# Antibody Fv mutations against primosomal replication protein N

The target is primosomal replication protein N from Burkholderiales.

Target sequence: MGDGAANRVELSGVLVEREALRYTPAGIAMLNARLSHGSEAIEAGQPRQLDFELPVRFAGSIAARADRLSLGEQLVVTGFLAPRRRQSKSLVLHVTDFASPGRSTN

Starting Fv, numbered sequentially along each chain: VH: QVQLKQSGPGLVQPSQSLSITCTVSGFSLTSKAVHWVRQSPGKGLEWLGVIMSLGIIQYNTPFTSRLSINKDNSKSQVFFKMNSLQSNDTAIYYCARNQYQNWTAMDYWGQGTLVTVSA VL: DILLTQSPVILSVSPGERVSFSCRASQSVSHKLHWYQQRTNGSPRLLIKYASALDSGIPSRFSGSGSGTDFTLSINSVESEDIADYYCQQNRGLPWTFGAGTKLELK

Predicted complex (target, then binder):
Amino acid sequence: MGDGAANRVELSGVLVEREALRYTPAGIAMLNARLSHGSEAIEAGQPRQLDFELPVRFAGSIAARADRLSLGEQLVVTGFLAPRRRQSKSLVLHVTDFASPGRSTN
Amino acid sequence: QVQLKQSGPGLVQPSQSLSITCTVSGFSLTSKAVHWVRQSPGKGLEWLGVIMSLGIIQYNTPFTSRLSINKDNSKSQVFFKMNSLQSNDTAIYYCARNQYQNWTAMDYWGQGTLVTVSA
Amino acid sequence: DILLTQSPVILSVSPGERVSFSCRASQSVSHKLHWYQQRTNGSPRLLIKYASALDSGIPSRFSGSGSGTDFTLSINSVESEDIADYYCQQNRGLPWTFGAGTKLELK
Repeated sequence: MGDGAANRVELSGVLVEREALRYTPAGIAMLNARLSHGSEAIEAGQPRQLDFELPVRFAGSIAARADRLSLGEQLVVTGFLAPRRRQSKSLVLHVTDFASPGRSTN
Repeated sequence: QVQLKQSGPGLVQPSQSLSITCTVSGFSLTSKAVHWVRQSPGKGLEWLGVIMSLGIIQYNTPFTSRLSINKDNSKSQVFFKMNSLQSNDTAIYYCARNQYQNWTAMDYWGQGTLVTVSA
Repeated sequence: DILLTQSPVILSVSPGERVSFSCRASQSVSHKLHWYQQRTNGSPRLLIKYASALDSGIPSRFSGSGSGTDFTLSINSVESEDIADYYCQQNRGLPWTFGAGTKLELK
């Protein structure tokens, strides 16, 4: 990465809430949503259950792609964390790419 | 194809133990949690507990002292054992798969095991 | 424990009718509310996940709505194979809990 600071998150989650696609005055597509994450992690040699929801934001072409997602769909997202707004202690994951792991039709 | 197959029906004397084996195919126990749920006329559907992919186990609180869930990943088997059964433990017992890696609904269920605790 | 109250206990219908099933939670479960169908002698079958998302292979005549504490399952034109018991289930909090069910039967 170019500037020597790391801020990259990869997270699996289920799309549990989303707003309608909207556009900024500059014409940039925006879509706010919420992912539910559940997993097991090893911490200090012991398994630990993780269960939380995280607000996410899709922008630009990513938002247009995300607009086609259904609630309840599992995603893997990558992106960076930023404050909800300047000086906020609440964080939002800004999605830079996502994939829907294949759904079996069989 | 995804399948959960349970060991067959049981007649259990009061205060004895119940053991059910749930054998899974079409997915790995290292990638999905397996839940246990029972269904009785008196209490309907009742979640009993879960064993997760890395081995975390959670029990519904009233069952903590008498319920044991374990698994053998290499044999694709989940083991359910409940001690000190009484007549109100008569029910159909199910194992069921968590649909996704995360906490979600249960998409595939075993055929059920009818357990009758004699009076 | 989060109590799920389903109403009515029994729905009697003719084929082609629209029906709705109610599920009310004793506290908010957000959208972590799921619906199952159970036919006589069968295991539960997942219909709706996260309040409104149909599971794969579920007919489009089924739909779900709601969030928080009040949830609805609907069948817009009942078919004879829909005769079954219907249960809601939450996974917002442990233990996971189910409603007592609503029986759909032929009038």

All structures and outcomes here are computational predictions, not assay measurements.

## Trial 1: heavy-chain S53K and light-chain R92K

Heavy-chain S53 hydrogen-bonds to target E40 through its side chain and backbone, while light-chain R92 has no stable contact. With S53K and R92K applied, predicted binding goes up, and this design becomes the baseline. K53 keeps only the backbone bond, K92 stays unengaged, and two neighboring bonds to E40 disappear, so the contacts do not explain the gain.

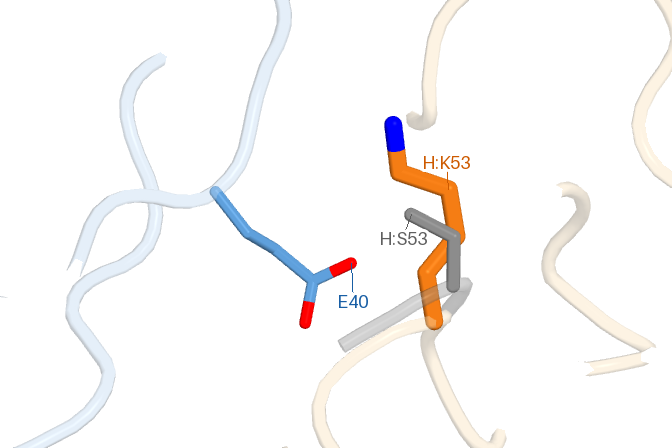
Heavy-chain S53K near target E40, with the old side chain gray, the new one orange and target residues blue. Here and below, any dashes link polar atoms that lie close in one sampled model; the description keeps to bonds found in a majority of the models.

## Trial 2: heavy-chain I56Y and Q101R, light-chain H31A

Heavy-chain I56 rests against target P47 and Q49, heavy-chain Q101 grazes target S12 and G38, and light-chain H31 contacts target V16. Versus the baseline, the triple mutant is predicted to bind better and is carried forward.

Y56 additionally reaches target E40 and R48, while R101 only brushes G38. A31 forms a backbone-to-backbone hydrogen bond with V16 and touches target L71, perhaps because a small side chain allows a closer approach. No mutation can be credited alone.

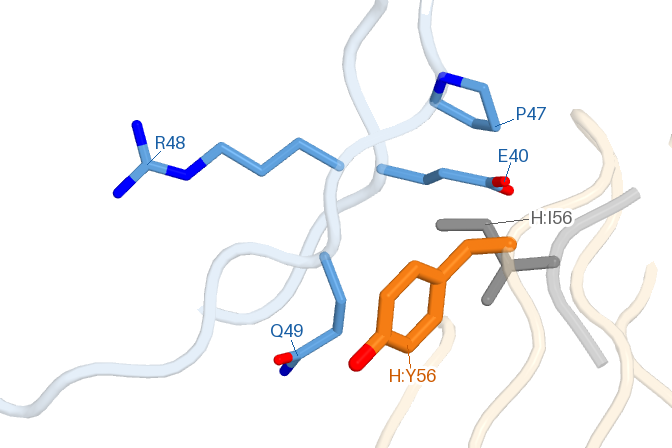
Heavy-chain I56Y with target E40, P47, R48 and Q49.

## Trial 3: heavy-chain M52S and Y56E

Heavy-chain M52 lies against target E40 and Q49, and Y56 spans target E40 and P47 through Q49. The takeaway for M52S with Y56E is that modelled binding deteriorates, so the baseline stands. Both new residues form hydrogen bonds, but nonpolar coverage shrinks and E56 brings a negative charge close to E40. Lost packing and repulsion are plausible causes.

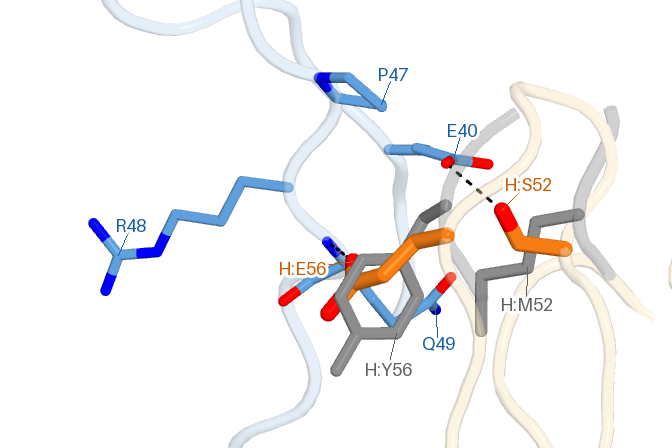
Heavy-chain Y56E and M52S with target E40, P47, R48 and Q49.

## Trial 4: heavy-chain Y56F and W103F, light-chain Y50H

Heavy-chain Y56 covers the same patch, heavy-chain W103 contacts target Q49 and D51, and light-chain Y50 meets target V14, V16 and G72. Predicted affinity declines from the baseline, and the set is dropped. F56 preserves the tyrosine's contacts, but F103 disengages, H50 loses V16, and light-chain A31 loses its backbone bond. The smaller rings at 103 and 50 are therefore the likelier causes.

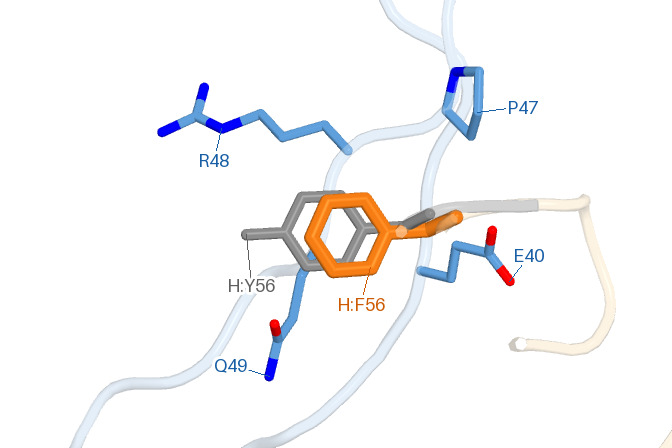
Heavy-chain Y56F with target E40, P47, R48 and Q49.

## Trial 5: light-chain S30Y

Light-chain S30 touches target V16 and E17 and hydrogen-bonds to target E53. The S30Y variant is a stronger predicted binder and becomes the baseline. Y30 gives up the hydrogen bond but lies across V16, E17, E53 and target R34. Broader coverage of these strand residues probably outweighs the lost bond.

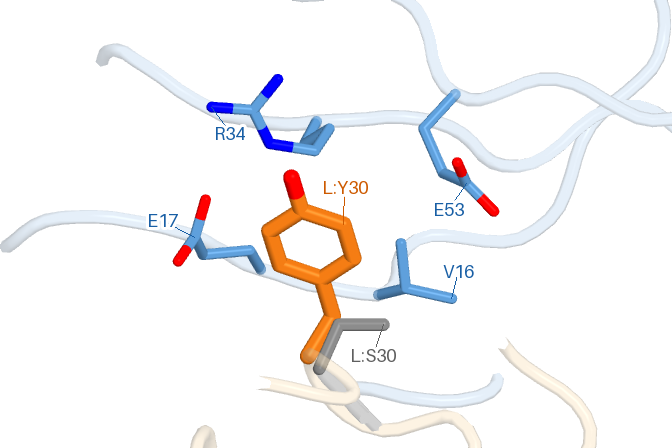
Light-chain S30Y with target V16, E17, R34 and E53.

## Trial 6: light-chain Y50M

Light-chain Y50 sits over target V14, V16 and G72. Introducing Y50M sharply decreases predicted affinity, and the tyrosine is retained. The variant cannot be placed reliably on the target, so its contacts are unknown. A flexible methionine may be a poor substitute for a broad, rigid ring over these valines.

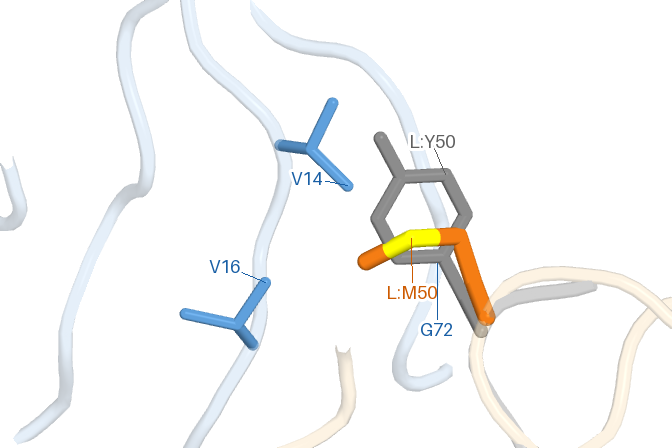
Light-chain Y50M laid onto the earlier design's pose, with target V14, V16 and G72.

## Trial 7: heavy-chain A33S and Y56I, light-chain L94K

Heavy-chain A33 and light-chain L94 make no lasting contact, while heavy-chain Y56 now touches target E40 and Q49. When all three mutations are applied, predicted binding rises, giving a new baseline.

The restored I56 loses a backbone bond to E40 but covers E40 and P47 through Q49, while S33 and K94 only skim the target. Closer packing may help, although the combined changes leave isoleucine versus tyrosine unsettled.

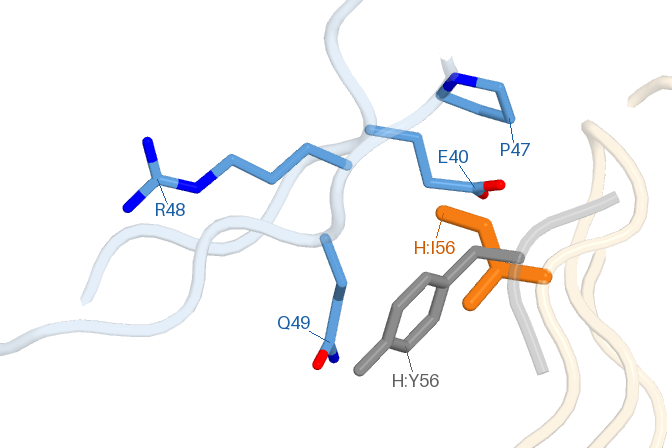
Heavy-chain Y56I with target E40, P47, R48 and Q49.

## Trial 8: heavy-chain D107E

Heavy-chain D107 has no persistent target contact. Versus the baseline, D107E is predicted to bind about equally well and is not adopted. E107 also stays unengaged, consistent with a conservative change outside the contact surface.

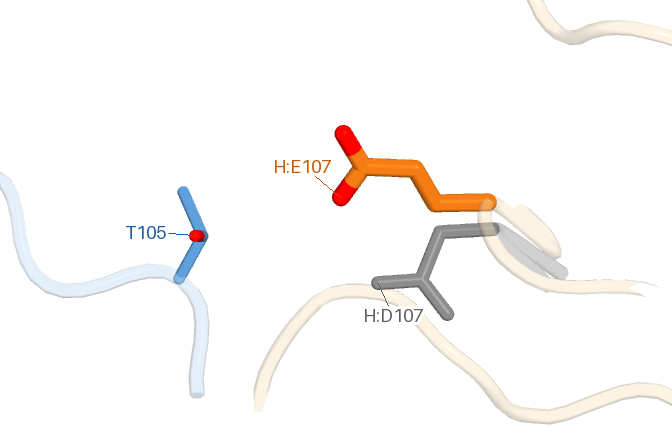
Heavy-chain D107E with target T105.

## Trial 9: heavy-chain M106L and light-chain P95S

Neither heavy-chain M106 nor light-chain P95 engages the target. For M106L with P95S, modelled binding holds roughly steady, and the baseline is unchanged. Neither replacement gains a contact, which may explain the lack of effect.

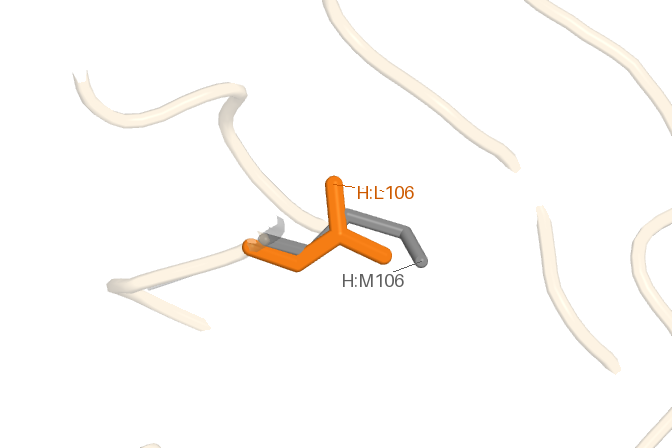
Heavy-chain M106L, with no target residue close enough to draw.

## Trial 10: heavy-chain W103I and light-chain K92H

In this baseline, heavy-chain W103 lacks a stable contact, while light-chain K92 forms a salt bridge with target E53. Predicted affinity falls below the baseline, and both mutations are discarded.

I103 grazes target V14, and H92 makes a hydrogen bond in place of the salt bridge. Light-chain K32 also loses its bridge to target D51. Weaker charge pairing is a likely cause, though W103I may contribute.

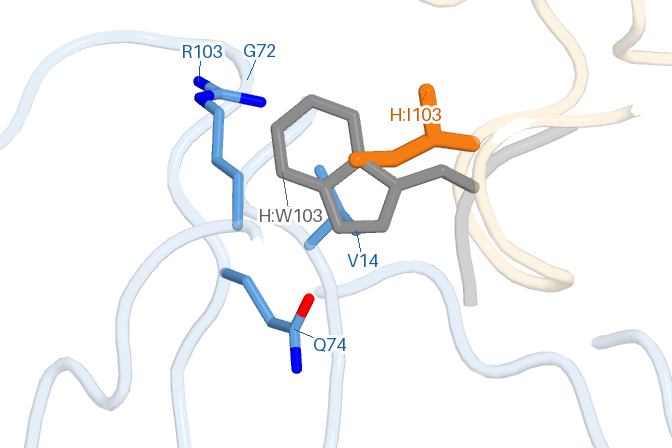
Heavy-chain W103I with target V14, G72, Q74 and R103.

## Trial 11: heavy-chain S33R and light-chain K32V

Heavy-chain S33 brushes target E40. Light-chain K32 touches target V16, hydrogen-bonds to S36 and forms salt bridges with D51 and E53. The double mutant is a far weaker predicted binder and is set aside.

R33 forms salt bridges with E40 and D51, but V32 keeps only V16, and light-chain K92 loses its bridge to E53. The arginine apparently cannot replace the lysine's network, though neither mutation is tested alone.

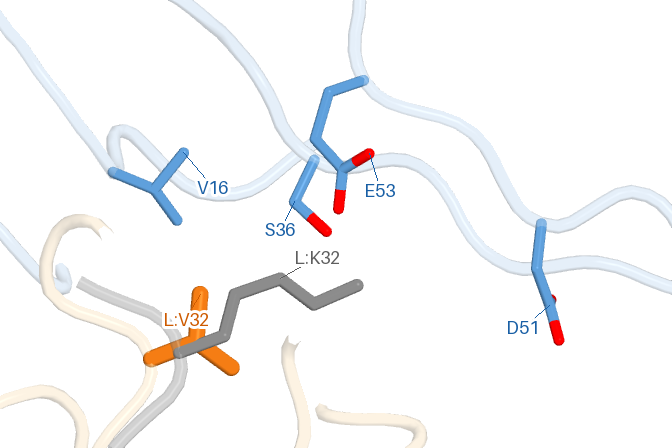
Light-chain K32V with target V16, S36, D51 and E53.

## Trial 12: heavy-chain M106L and D107E

Heavy-chain M106 and D107 both lack stable target contacts. Introducing M106L and D107E together increases predicted affinity, and the pair is carried forward, although neither helped in its earlier trial.

Both positions remain unengaged, but heavy-chain R101 gains contact with target P101 and a hydrogen bond to the G102 backbone, and heavy-chain N102 meets target G13. The pair may act indirectly by reshaping CDR-H3.

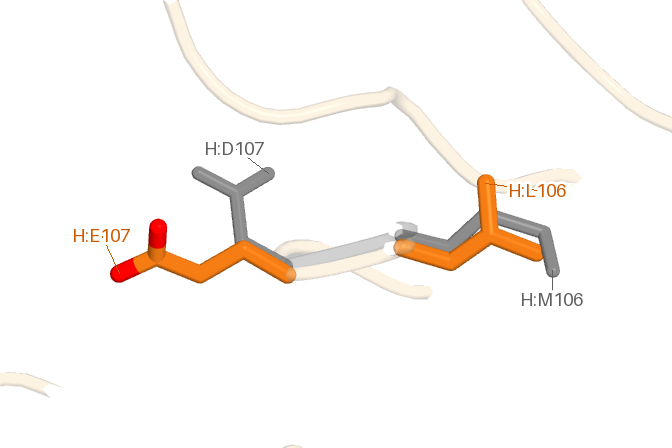
Heavy-chain D107E and M106L, with no target residue close enough to draw.

## Trial 13: heavy-chain N102L

Heavy-chain N102 touches target G13 and hydrogen-bonds to S12, G38 and Q74. If N102L is applied, predicted binding goes down, so the asparagine stays. L102 lies against target G38 and S39 without those bonds, and heavy-chain R101 loses target P101 and G102. The site seems to need a polar side chain to hold the loop in place.

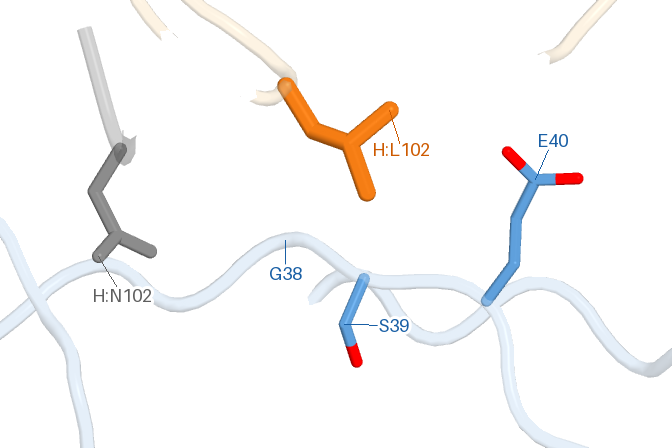
Heavy-chain N102L with target G38, S39 and E40, the old binder laid onto the new pose.

## Trial 14: heavy-chain L54F

Heavy-chain L54 nestles against target E40, I42 and P47, with a backbone hydrogen bond to E40. Versus the baseline, L54F is predicted to bind worse and is dropped. F54 loses P47, heavy-chain R101 again loses target P101 and G102, and heavy-chain N102 loses its bond to target S12. The bulkier ring may shift the binder enough to disturb CDR-H3.

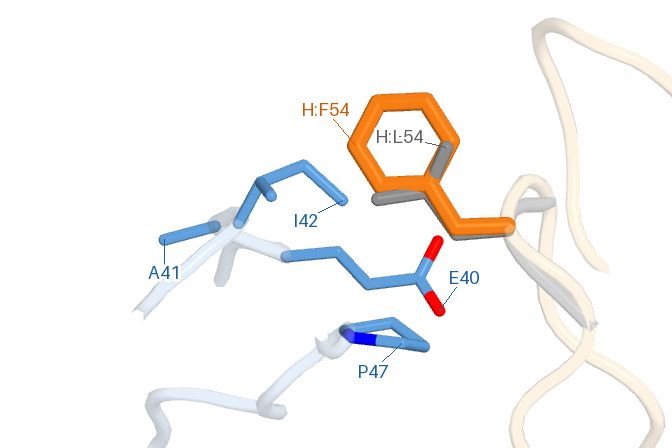
Heavy-chain L54F with target E40, A41, I42 and P47.

## Trial 15: heavy-chain L54F and I56L

Heavy-chain L54 contacts target E40, I42 and P47, and I56 covers target E40 and P47 through Q49. For L54F with I56L, modelled binding deteriorates, and the baseline remains. F54 trades P47 for target A41, L56 keeps only Q49, and the same CDR-H3 contacts disappear. Leucine appears to fit less fully than isoleucine, but L54F alone could account for the decline.

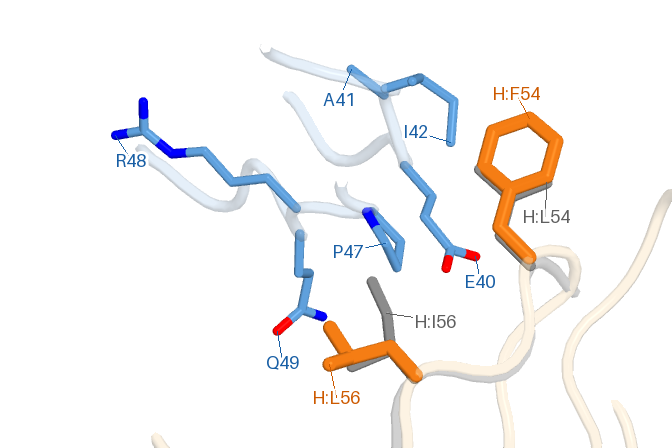
Heavy-chain L54F and I56L with target E40, A41, I42, P47, R48 and Q49.

## Final design and target preferences

The best design comes from trial 12 and is predicted to bind far better than the start, with a confidently modelled interface. It carries heavy-chain A33S, S53K, Q101R, M106L and D107E, and light-chain S30Y, H31A, R92K and L94K.

Final Fv: VH: QVQLKQSGPGLVQPSQSLSITCTVSGFSLTSKSVHWVRQSPGKGLEWLGVIMKLGIIQYNTPFTSRLSINKDNSKSQVFFKMNSLQSNDTAIYYCARNQYRNWTALEYWGQGTLVTVSA VL: DILLTQSPVILSVSPGERVSFSCRASQSVYAKLHWYQQRTNGSPRLLIKYASALDSGIPSRFSGSGSGTDFTLSINSVESEDIADYYCQQNKGKPWTFGAGTKLELK

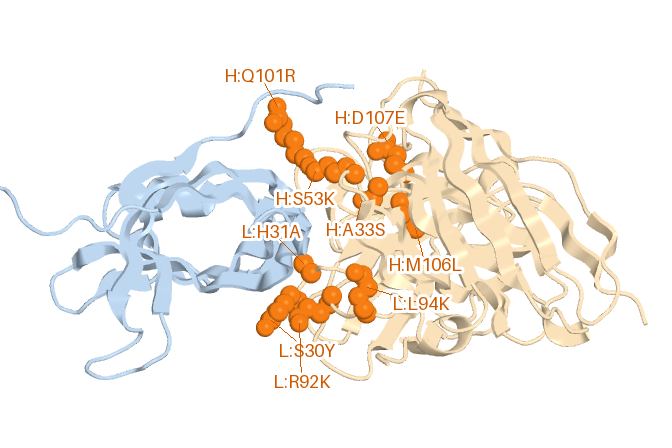
The final complex, with the target pale blue, the binder pale orange and side chains that differ from the start as orange spheres.

Around target V14, V16 and E17, the predictions favor tyrosines at light-chain 30 and 50, with a small residue at light-chain 31 bonding backbone to backbone. At target D51 and E53, they favor positive charge from light-chain K32 and K92.

The patch formed by target E40, I42 and P47 through Q49 suits nonpolar heavy-chain M52, L54 and I56, with backbone hydrogen bonds to E40. In CDR-H3, polar N102 ties together target S12, G38 and Q74, flanked by R101 and W103 and perhaps supported by L106 with E107.

The predictions disfavor methionine at light-chain 50, phenylalanine at heavy-chain 54 and leucine at heavy-chain 102. Less directly, from combined mutations, they argue against placing an acid beside target E40 or removing either light-chain lysine that pairs with target E53.